# Engineering a nanobody against a saposin B-type domain protein

The target was the saposin B-type domain-containing protein of *Mesorhabditis belari*.

Target sequence: MKLLVAAVATLAVVFAQTYRPVDPCQLCDYIINQALHHINRGFTEDQLQKELVSDCQSLQRAYGPDVVQNCIDGVNANIDTIYNDLKAGKHPQAVCYDLGQCSNPNDPTGTYPTHHPKFLRK

Starting nanobody, numbered sequentially along the chain: QVQLVESGGGLVQTGDSLRLSCAASGRTFSIYAVGWFRQAPGKERELVAAINGNGRRTYYADFAKGRFTISRDNAKNMLYLRMSSLKPEDTAVYYCAASRSFAGFGDRARYAYWGQGTQVTVSS

The two are predicted to dock like this:
């Protein structure tokens, strides 16, 4: 079974597992807007870190496991900066500029989803 | 899980130009911030230049500003370093590296994937 599944999965991966390309700025914007939402609900930094890892994991269907792992690694490596900057009132695009992911820190039109981003829903 | 292979190193004269290339494996190259590091004998490995996943942000060490240009081609999975006005102090092994995290331009600890390196030797 595993050998047959491996052969079939290889063919299916070529055709069925075409993940969407990722823009690092859009990815960061999604995660930092989730972070702002959680902070506004009173989350501590530790609670925020756990919830953002879960938010990263929600990306797997659209973007695949490599993007999810990059997202998780980015959250874990930058959680102090994310938490402190947002608590200080920094706009999410400015946070993503500081994290090197976006090029316009003053973009007021960044995605701020109250739910899963629309480009991930379909 | 990205593999990186550098090429383009060699022996050159002071004042010459040289272009280093780095071939990356996999179709997720665009999520990685990538950079060039160098290490001279007896010295710590240091960042030369870095570029974010979509290519819109760059960082240069002070010694590289005005002389070196980093670029990437995500369609070909390539990272480049054009070095001009080379000096003997640019002699080093040059490494291509990719970051595991969002940020990491100046932070060597954030770079998790490394090539084998290519030697650049600049004679006086």
């Amino acid at each position: 079974m595993k050998l047959l599944v491996a052969a079939v999965a290889t063919l299916a991966v070529v055709f069925a597992q075409t993940y969407r390309p990722v823009d690092p700025c859009q990815l960061c914007d999604y995660i930092i807007n989730q972070a702002l939402h959680h902070i506004n609900r009173g989350f501590t930094e530790d609670q925020l870190q756990k919830e953002l890892v879960s938010d990263c994991q929600s990306l797997q269907r659209a973007y695949g496991p490599d993007v999810v792992q990059n997202c998780i690694d980015g959250v874990n490596a930058n959680i102090d900066t994310i938490y402190n900057d947002l608590k200080a009132g920094k706009h999410p695009q400015a946070v993503c500029y500081d994290l090197g992911q976006c090029s316009n820190p003053n973009d007021p039109t960044g995605t701020y989803p109250t739910h899963h981003p629309k480009f991930l829903r379909k | 899980q990205v593999q990186l292979v550098e090429s383009g190193g060699g022996l050159v004269q002071t004042g010459d130009s040289l272009r280093l290339s780095c071939a990356a494996s996999g179709r997720t190259f665009s999520i990685y911030a990538v950079g060039w590091f160098r290490q001279a004998p007896g010295k710590e490995r240091e960042l030369v230049a870095a570029i974010n996943g979509n290519g819109r942000r760059t960082y240069y060490a002070d010694f590289a500003k005005g002389r070196f240009t980093i670029s990437r081609d995500n369609a070909k999975n390539m990272l480049y370093l054009r070095m001009s006005s080379l000096k003997p102090e640019d002699t080093a092994v040059y490494y291509c590296a990719a970051s595991r995290s969002f940020a990491g331009f100046g932070d060597r600890a954030r770079y998790a994937y490394w090539g084998q390196g290519t030697q650049v030797t600049v004679s006086s």

All structures and effects on binding described here were computed, and none has been checked by experiment.

## 1. N54→V + R100→K

In the starting nanobody, N54 in CDR2 hydrogen-bonded to target D23 and rested against P24, while R100 in CDR3 formed a salt bridge with target D73. The mutant was far less likely to bind, by the model. It had no reliable docked position, perhaps because valine cannot replace the amide's hydrogen bond, although the shorter lysine may also have mattered. The starting design remained the current lead.

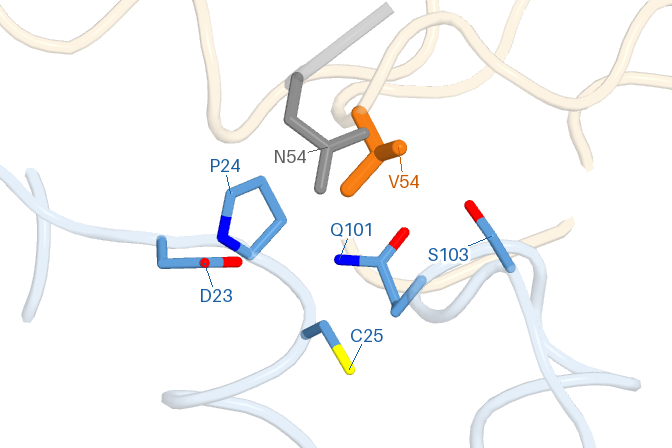
N54→V near target D23 and P24, with the old side chain gray, the new one orange and target residues blue. The close-ups each come from a single predicted structure, whose polar contacts are dashed; the description keeps to bonds found in a majority of the models.

## 2. N52→G + G53→H

Binder N52 hydrogen-bonded to the backbone of target G100, and its CDR2 neighbor G53 grazed target P24. Predicted affinity was much lower, and the pair was dropped. The model could not place the mutant with confidence; a lost bond or crowding by histidine could have been responsible.

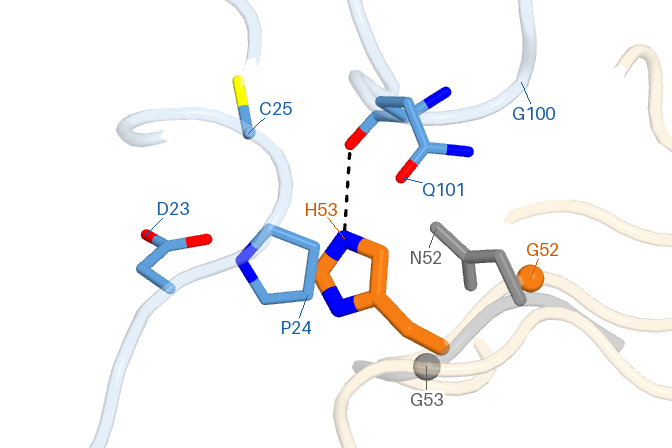
N52→G + G53→H beside target D23, P24 and G100.

## 3. T28→K + I31→H

In CDR1, T28 hydrogen-bonded to target D66, and binder I31 lay against the target helix at D66, V67 and N70. These changes were predicted to impair binding severely and were discarded. No dependable complex emerged. Lysine might seem a natural partner for aspartate, but this patch may have needed a short hydroxyl group, an aliphatic surface or both.

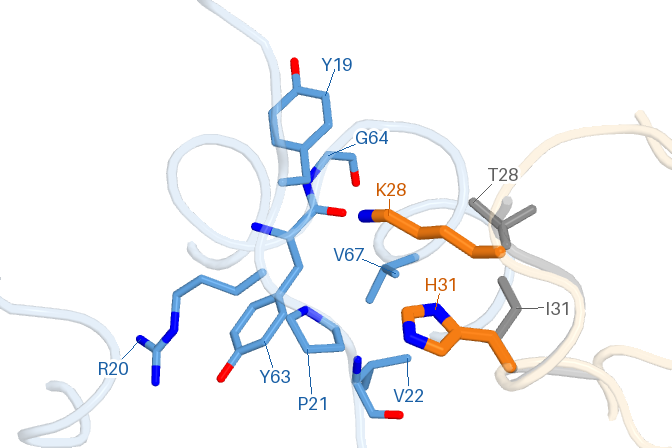
T28→K + I31→H, superimposed on the earlier design's pose, near target V22, Y63 and V67.

## 4. T28→V + R57→S

Binder T28 offered its hydroxyl to target D66, while R57 in CDR2 hydrogen-bonded to the backbone of target Y97 and C102. The predicted effect was strongly negative, so the current lead stood. The binding geometry became uncertain. Valine lacks the hydroxyl and serine lacks arginine's reach, so either change could have removed an anchor.

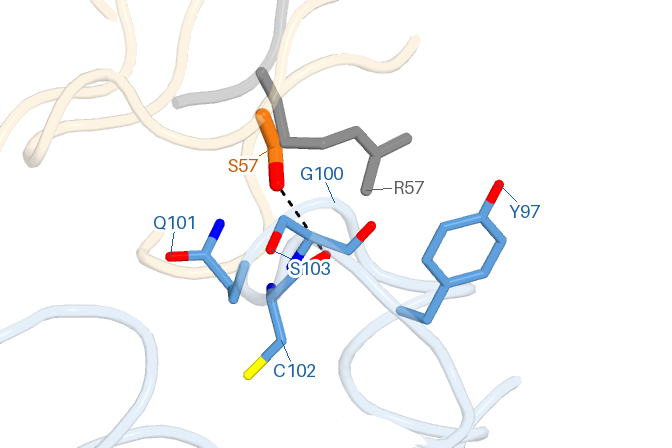
R57→S beside target Y97, C102 and S103.

## 5. A103→G

A103 in CDR3 made only glancing contact with target N78, L99 and Q101. Removing its methyl group was predicted to improve binding, and this mutant became the current lead.

G103 formed a main-chain hydrogen bond with the backbone of target L99. Binder F102 gained packing against target V75 and a backbone hydrogen bond to N78. Elsewhere, binder S30 bonded to the backbone of target V22, while binder R110 lost contact with target A77. Glycine's small size and flexibility probably let the loop settle closer.

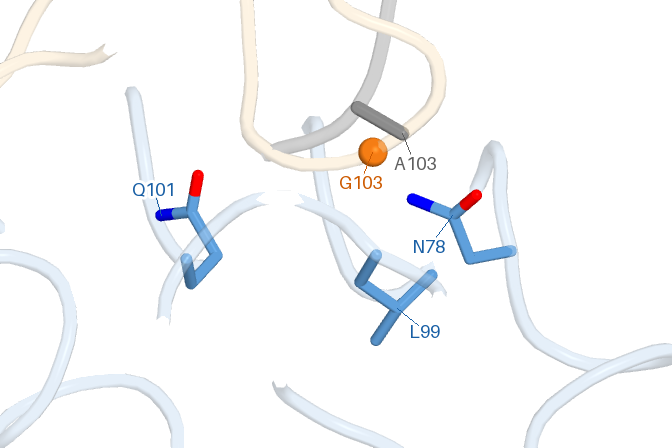
A103→G among target N78, L99 and Q101.

## 6. Y32→N + S101→L

Y32 in CDR1 only brushed target D66 and N70, and S101 in CDR3 sat against target D73. Predicted affinity was higher, and both changes joined G103 in the current lead.

N32 hydrogen-bonded to target N70. L101 packed against target L27, C71 and Q101, its backbone bonding to N78. Binder F102 now reached target C28 and I31, and binder G104 made a main-chain bond with target L99, although hydrogen bonds from binder S30, N52 and R100 were lost. Better burial of nonpolar surface was a plausible reason for the gain, but neither change was tested alone.

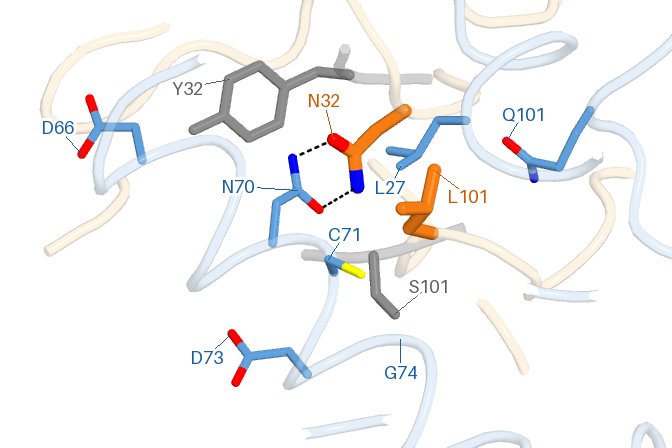
Y32→N + S101→L with target L27, N70, C71 and D73.

## 7. R57→Q

Binder R57 still bonded to the backbone of target Y97 and C102 and leaned on Y97 and S103. Glutamine was predicted to diminish binding sharply and was rejected. The model found no convincing arrangement for the complex. This single change suggested that the target loop's carbonyls needed a long, positively charged hydrogen-bond donor.

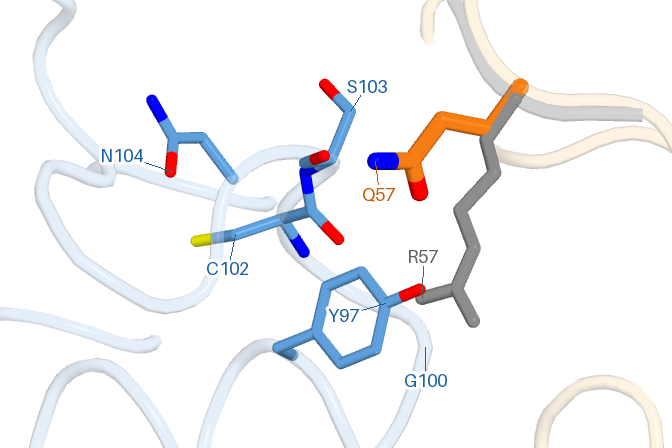
R57→Q, overlaid on the earlier design's pose, beside target Y97, C102 and S103.

## 8. D107→K

D107 in CDR3 had no persistent contact with the target. Reversing its charge left predicted affinity essentially unchanged, and the current lead was retained. Lysine found no partner either, which probably explained the indifference.

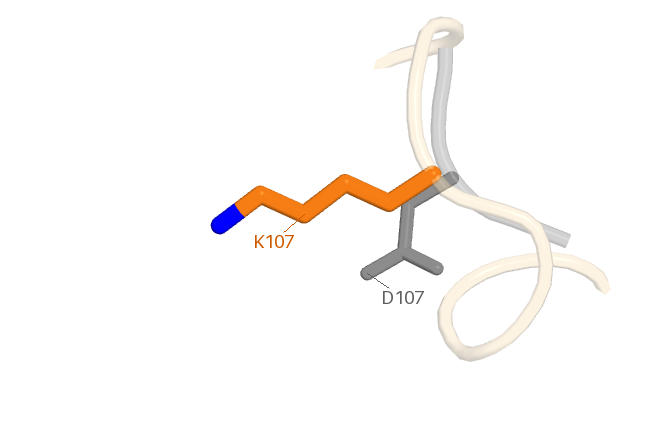
D107→K, with no target residue near enough to be drawn.

## 9. N54→S + L101→S + R110→G

Binder N54 bonded to target D23, binder L101 nestled against target L27, C71 and Q101, and binder R110 bonded to target N78. By the model, the triple mutant was much less likely to bind, and it was set aside.

S54 merely skimmed target P24, and G110 had no lasting contact. S101 lay against target N70 and D73 and bonded to the backbone of G74. Binder I31 gained contact with target V67, but binder F102 lost its packing against target C28, I31 and N78. The cost probably reflected poorer nonpolar packing and missing hydrogen bonds, in unknown proportions.

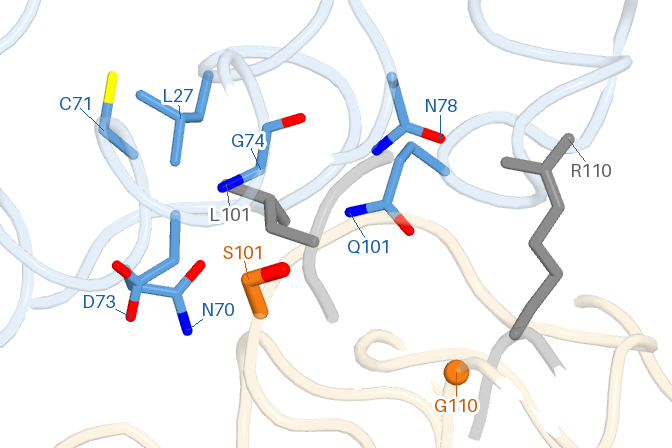
L101→S + R110→G with target L27, C71, G74 and N78.

## 10. V34→M + R56→G

Binder V34 made no sustained target contact, and R56 in CDR2 lightly touched target S103. The pair had a large negative predicted effect and was not kept. M34 and G56 showed much the same contacts, which left the result unexplained. Glycine may have loosened CDR2.

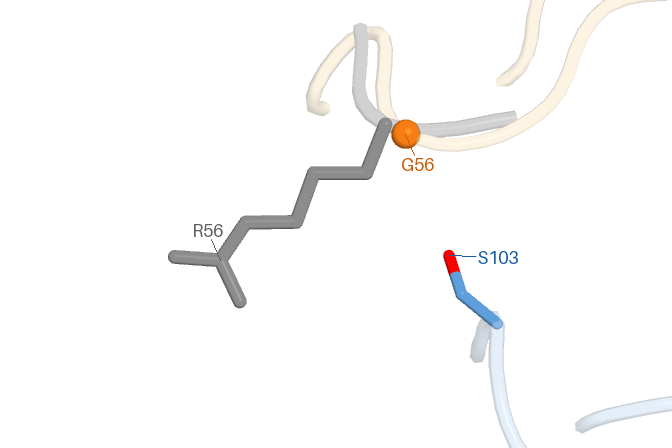
R56→G next to target S103.

## 11. G53→I

Binder G53 lay just within reach of target P24. With isoleucine there, predicted affinity was far lower, so glycine stayed. No trustworthy docking resulted, as with the earlier mutant carrying histidine here. Both outcomes suggested that this turn had little room for bulk or required a backbone shape that favors glycine.

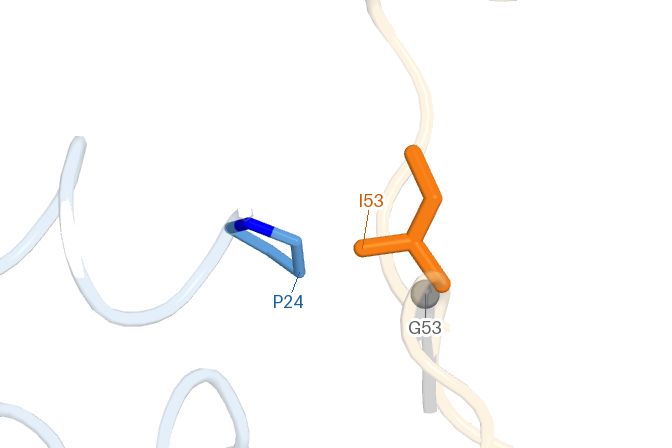
G53→I, placed on the earlier design's pose, beside target P24.

## 12. R56→P

Binder R56 had only marginal contact with target S103. Proline was predicted to impair binding, and the current lead was unchanged. P56 kept that faint contact and binder N52 gained a hydrogen bond to S103, so the contacts did not explain the decline. Both proline and the earlier glycine removed a positive charge and altered backbone preferences, either of which might have mattered.

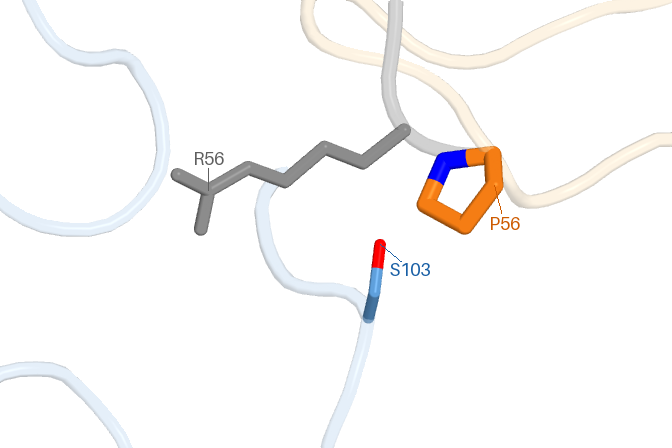
R56→P next to target S103.

## 13. V34→M + R100→L + D107→K

Binder V34 and D107 had no regular target partners, and binder R100 by now only grazed target D73 and A77. Together the changes were predicted to boost binding, and all three entered the current lead.

L100 packed against target D73, while M34 and K107 stayed out of steady contact. In CDR1, R27 gained packing against target N70, and T28 gained side-chain and backbone hydrogen bonds to target D66. Leucine may have helped seat the nanobody along this helix, but it was never tested alone. D107→K had been neutral by itself, and V34→M was evidently tolerable in this combination.

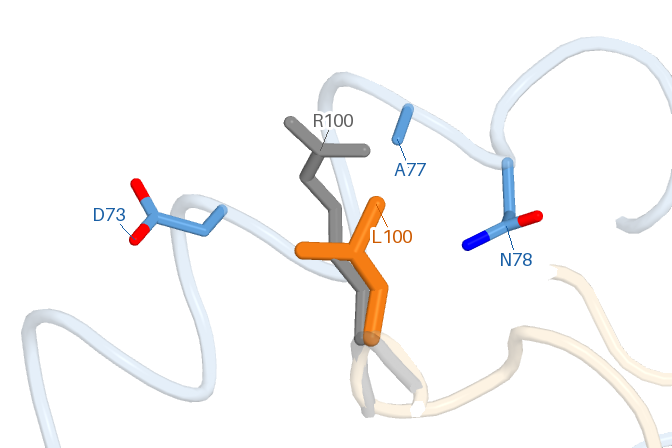
R100→L beside target D73, A77 and N78.

## 14. R27→K + N54→P + R57→K

Binder R27 lay against target N70 and formed a salt bridge with D73. In CDR2, N54 engaged target D23 and P24, and R57 bridged the backbone of target Y97 and C102. Predicted affinity fell steeply, and none of the changes was adopted.

K27 and P54 only brushed target D66 and G100, respectively, and K57 kept the bond to Y97 but not C102. Binder T28 and L101 lost their hydrogen bonds, though binder L100 reached target G74 and binder Y113 bonded to target D73. Lysine preserves charge without arginine's broad bonding group, and proline has no donor, so any of the three could have contributed.

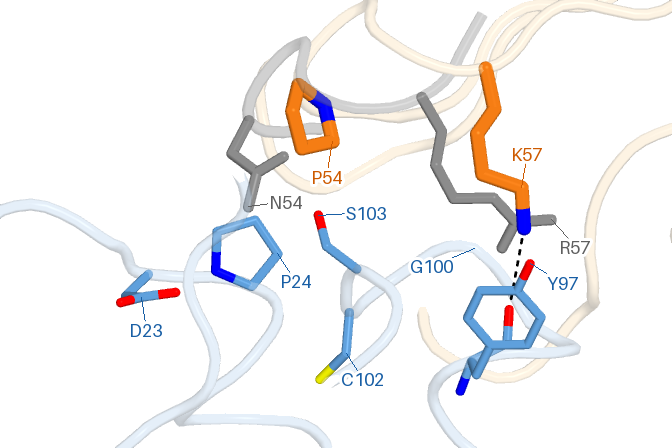
N54→P + R57→K with target D23, P24, Y97 and C102.

## 15. L101→T + Y113→F

In CDR3, L101 fitted against target L27, C71 and Q101, while Y113 scarcely met target D73. The model rated this mutant far less likely to bind, and the current lead stood.

T101 instead touched target N70 and bonded to its backbone, and F113 had no stable contact. Binder R27 lost its packing against N70, and binder T28 its bonds to target D66. Like serine, threonine was probably too short and polar to reach target L27, although a role for the missing tyrosine hydroxyl could not be excluded.

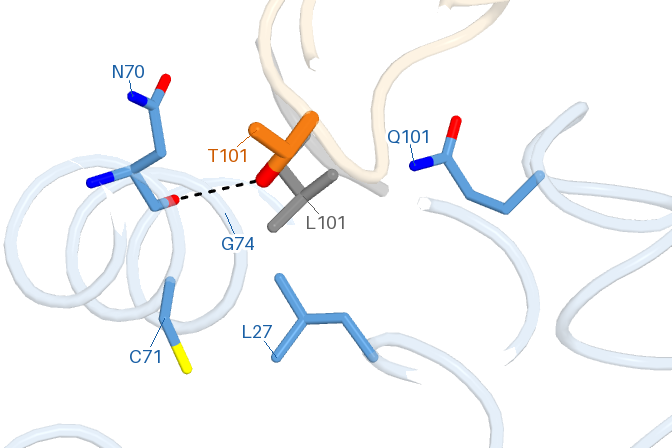
L101→T among target L27, N70, C71 and Q101.

## 16. N54→L + F102→Y

Binder N54 bonded to target D23, and binder F102 occupied a largely nonpolar pocket lined by target C28, I31, G74, V75, N78, I82, L99 and Q101. The changes were predicted to diminish binding greatly and were rejected. The complex could not be modeled reliably. Burying a tyrosine hydroxyl may have been costly, but leucine also removed the amide that bonded to D23.

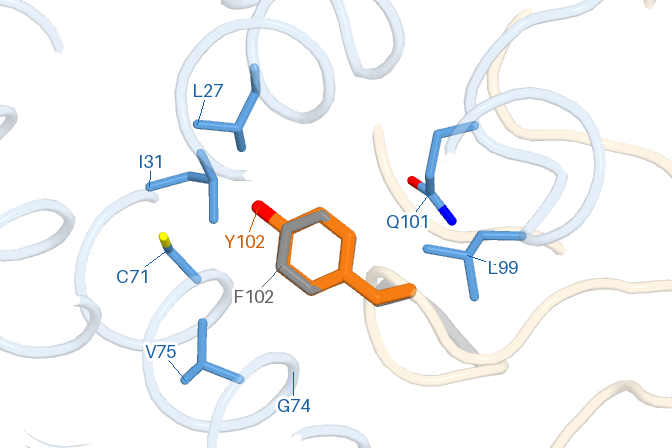
F102→Y among target L27, I31, V75 and L99.

## The final design and what the predictions favor

The best design overall was mutant 13, carrying Y32→N + V34→M + R100→L + S101→L + A103→G + D107→K. Its predicted affinity was much higher than that of the starting nanobody, and its interface was modeled with confidence.

Final sequence: QVQLVESGGGLVQTGDSLRLSCAASGRTFSINAMGWFRQAPGKERELVAAINGNGRRTYYADFAKGRFTISRDNAKNMLYLRMSSLKPEDTAVYYCAASLLFGGFGKRARYAYWGQGTQVTVSS

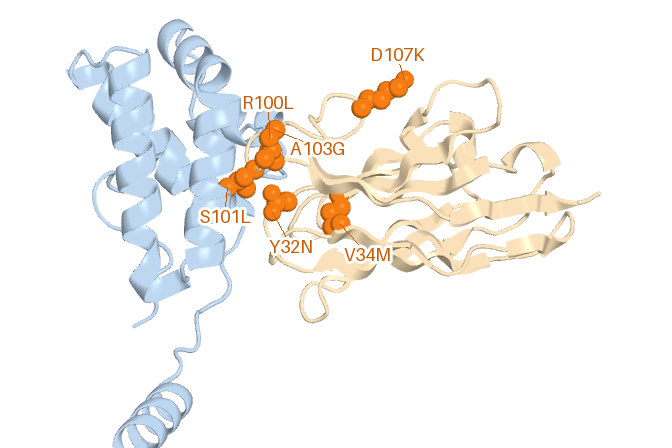
The whole final complex, with the target pale blue, the binder pale orange and side chains that differ from the start as orange spheres.

The predictions favor a nonpolar center in CDR3: leucine at 101 against target L27 and C71, and phenylalanine at 102 in the adjoining pocket. Glycine at 103 appears to let the backbone meet target L99. Leucine suits position 100 in this setting, while 107 accepts either charge.

Around that center, they favor specific polar partners. Binder R27, T28 and N32 pair with target D73, D66 and N70, respectively. In CDR2, N54 bonds to target D23, and R57 to the backbone of target Y97 and C102.

Single changes argue against isoleucine at binder position 53, proline at 56 and glutamine at 57. With less certainty, because they came in combinations, the predictions also discourage small polar residues at 101, tyrosine at 102, lysine at 27 or 57, and replacing T28 or N54.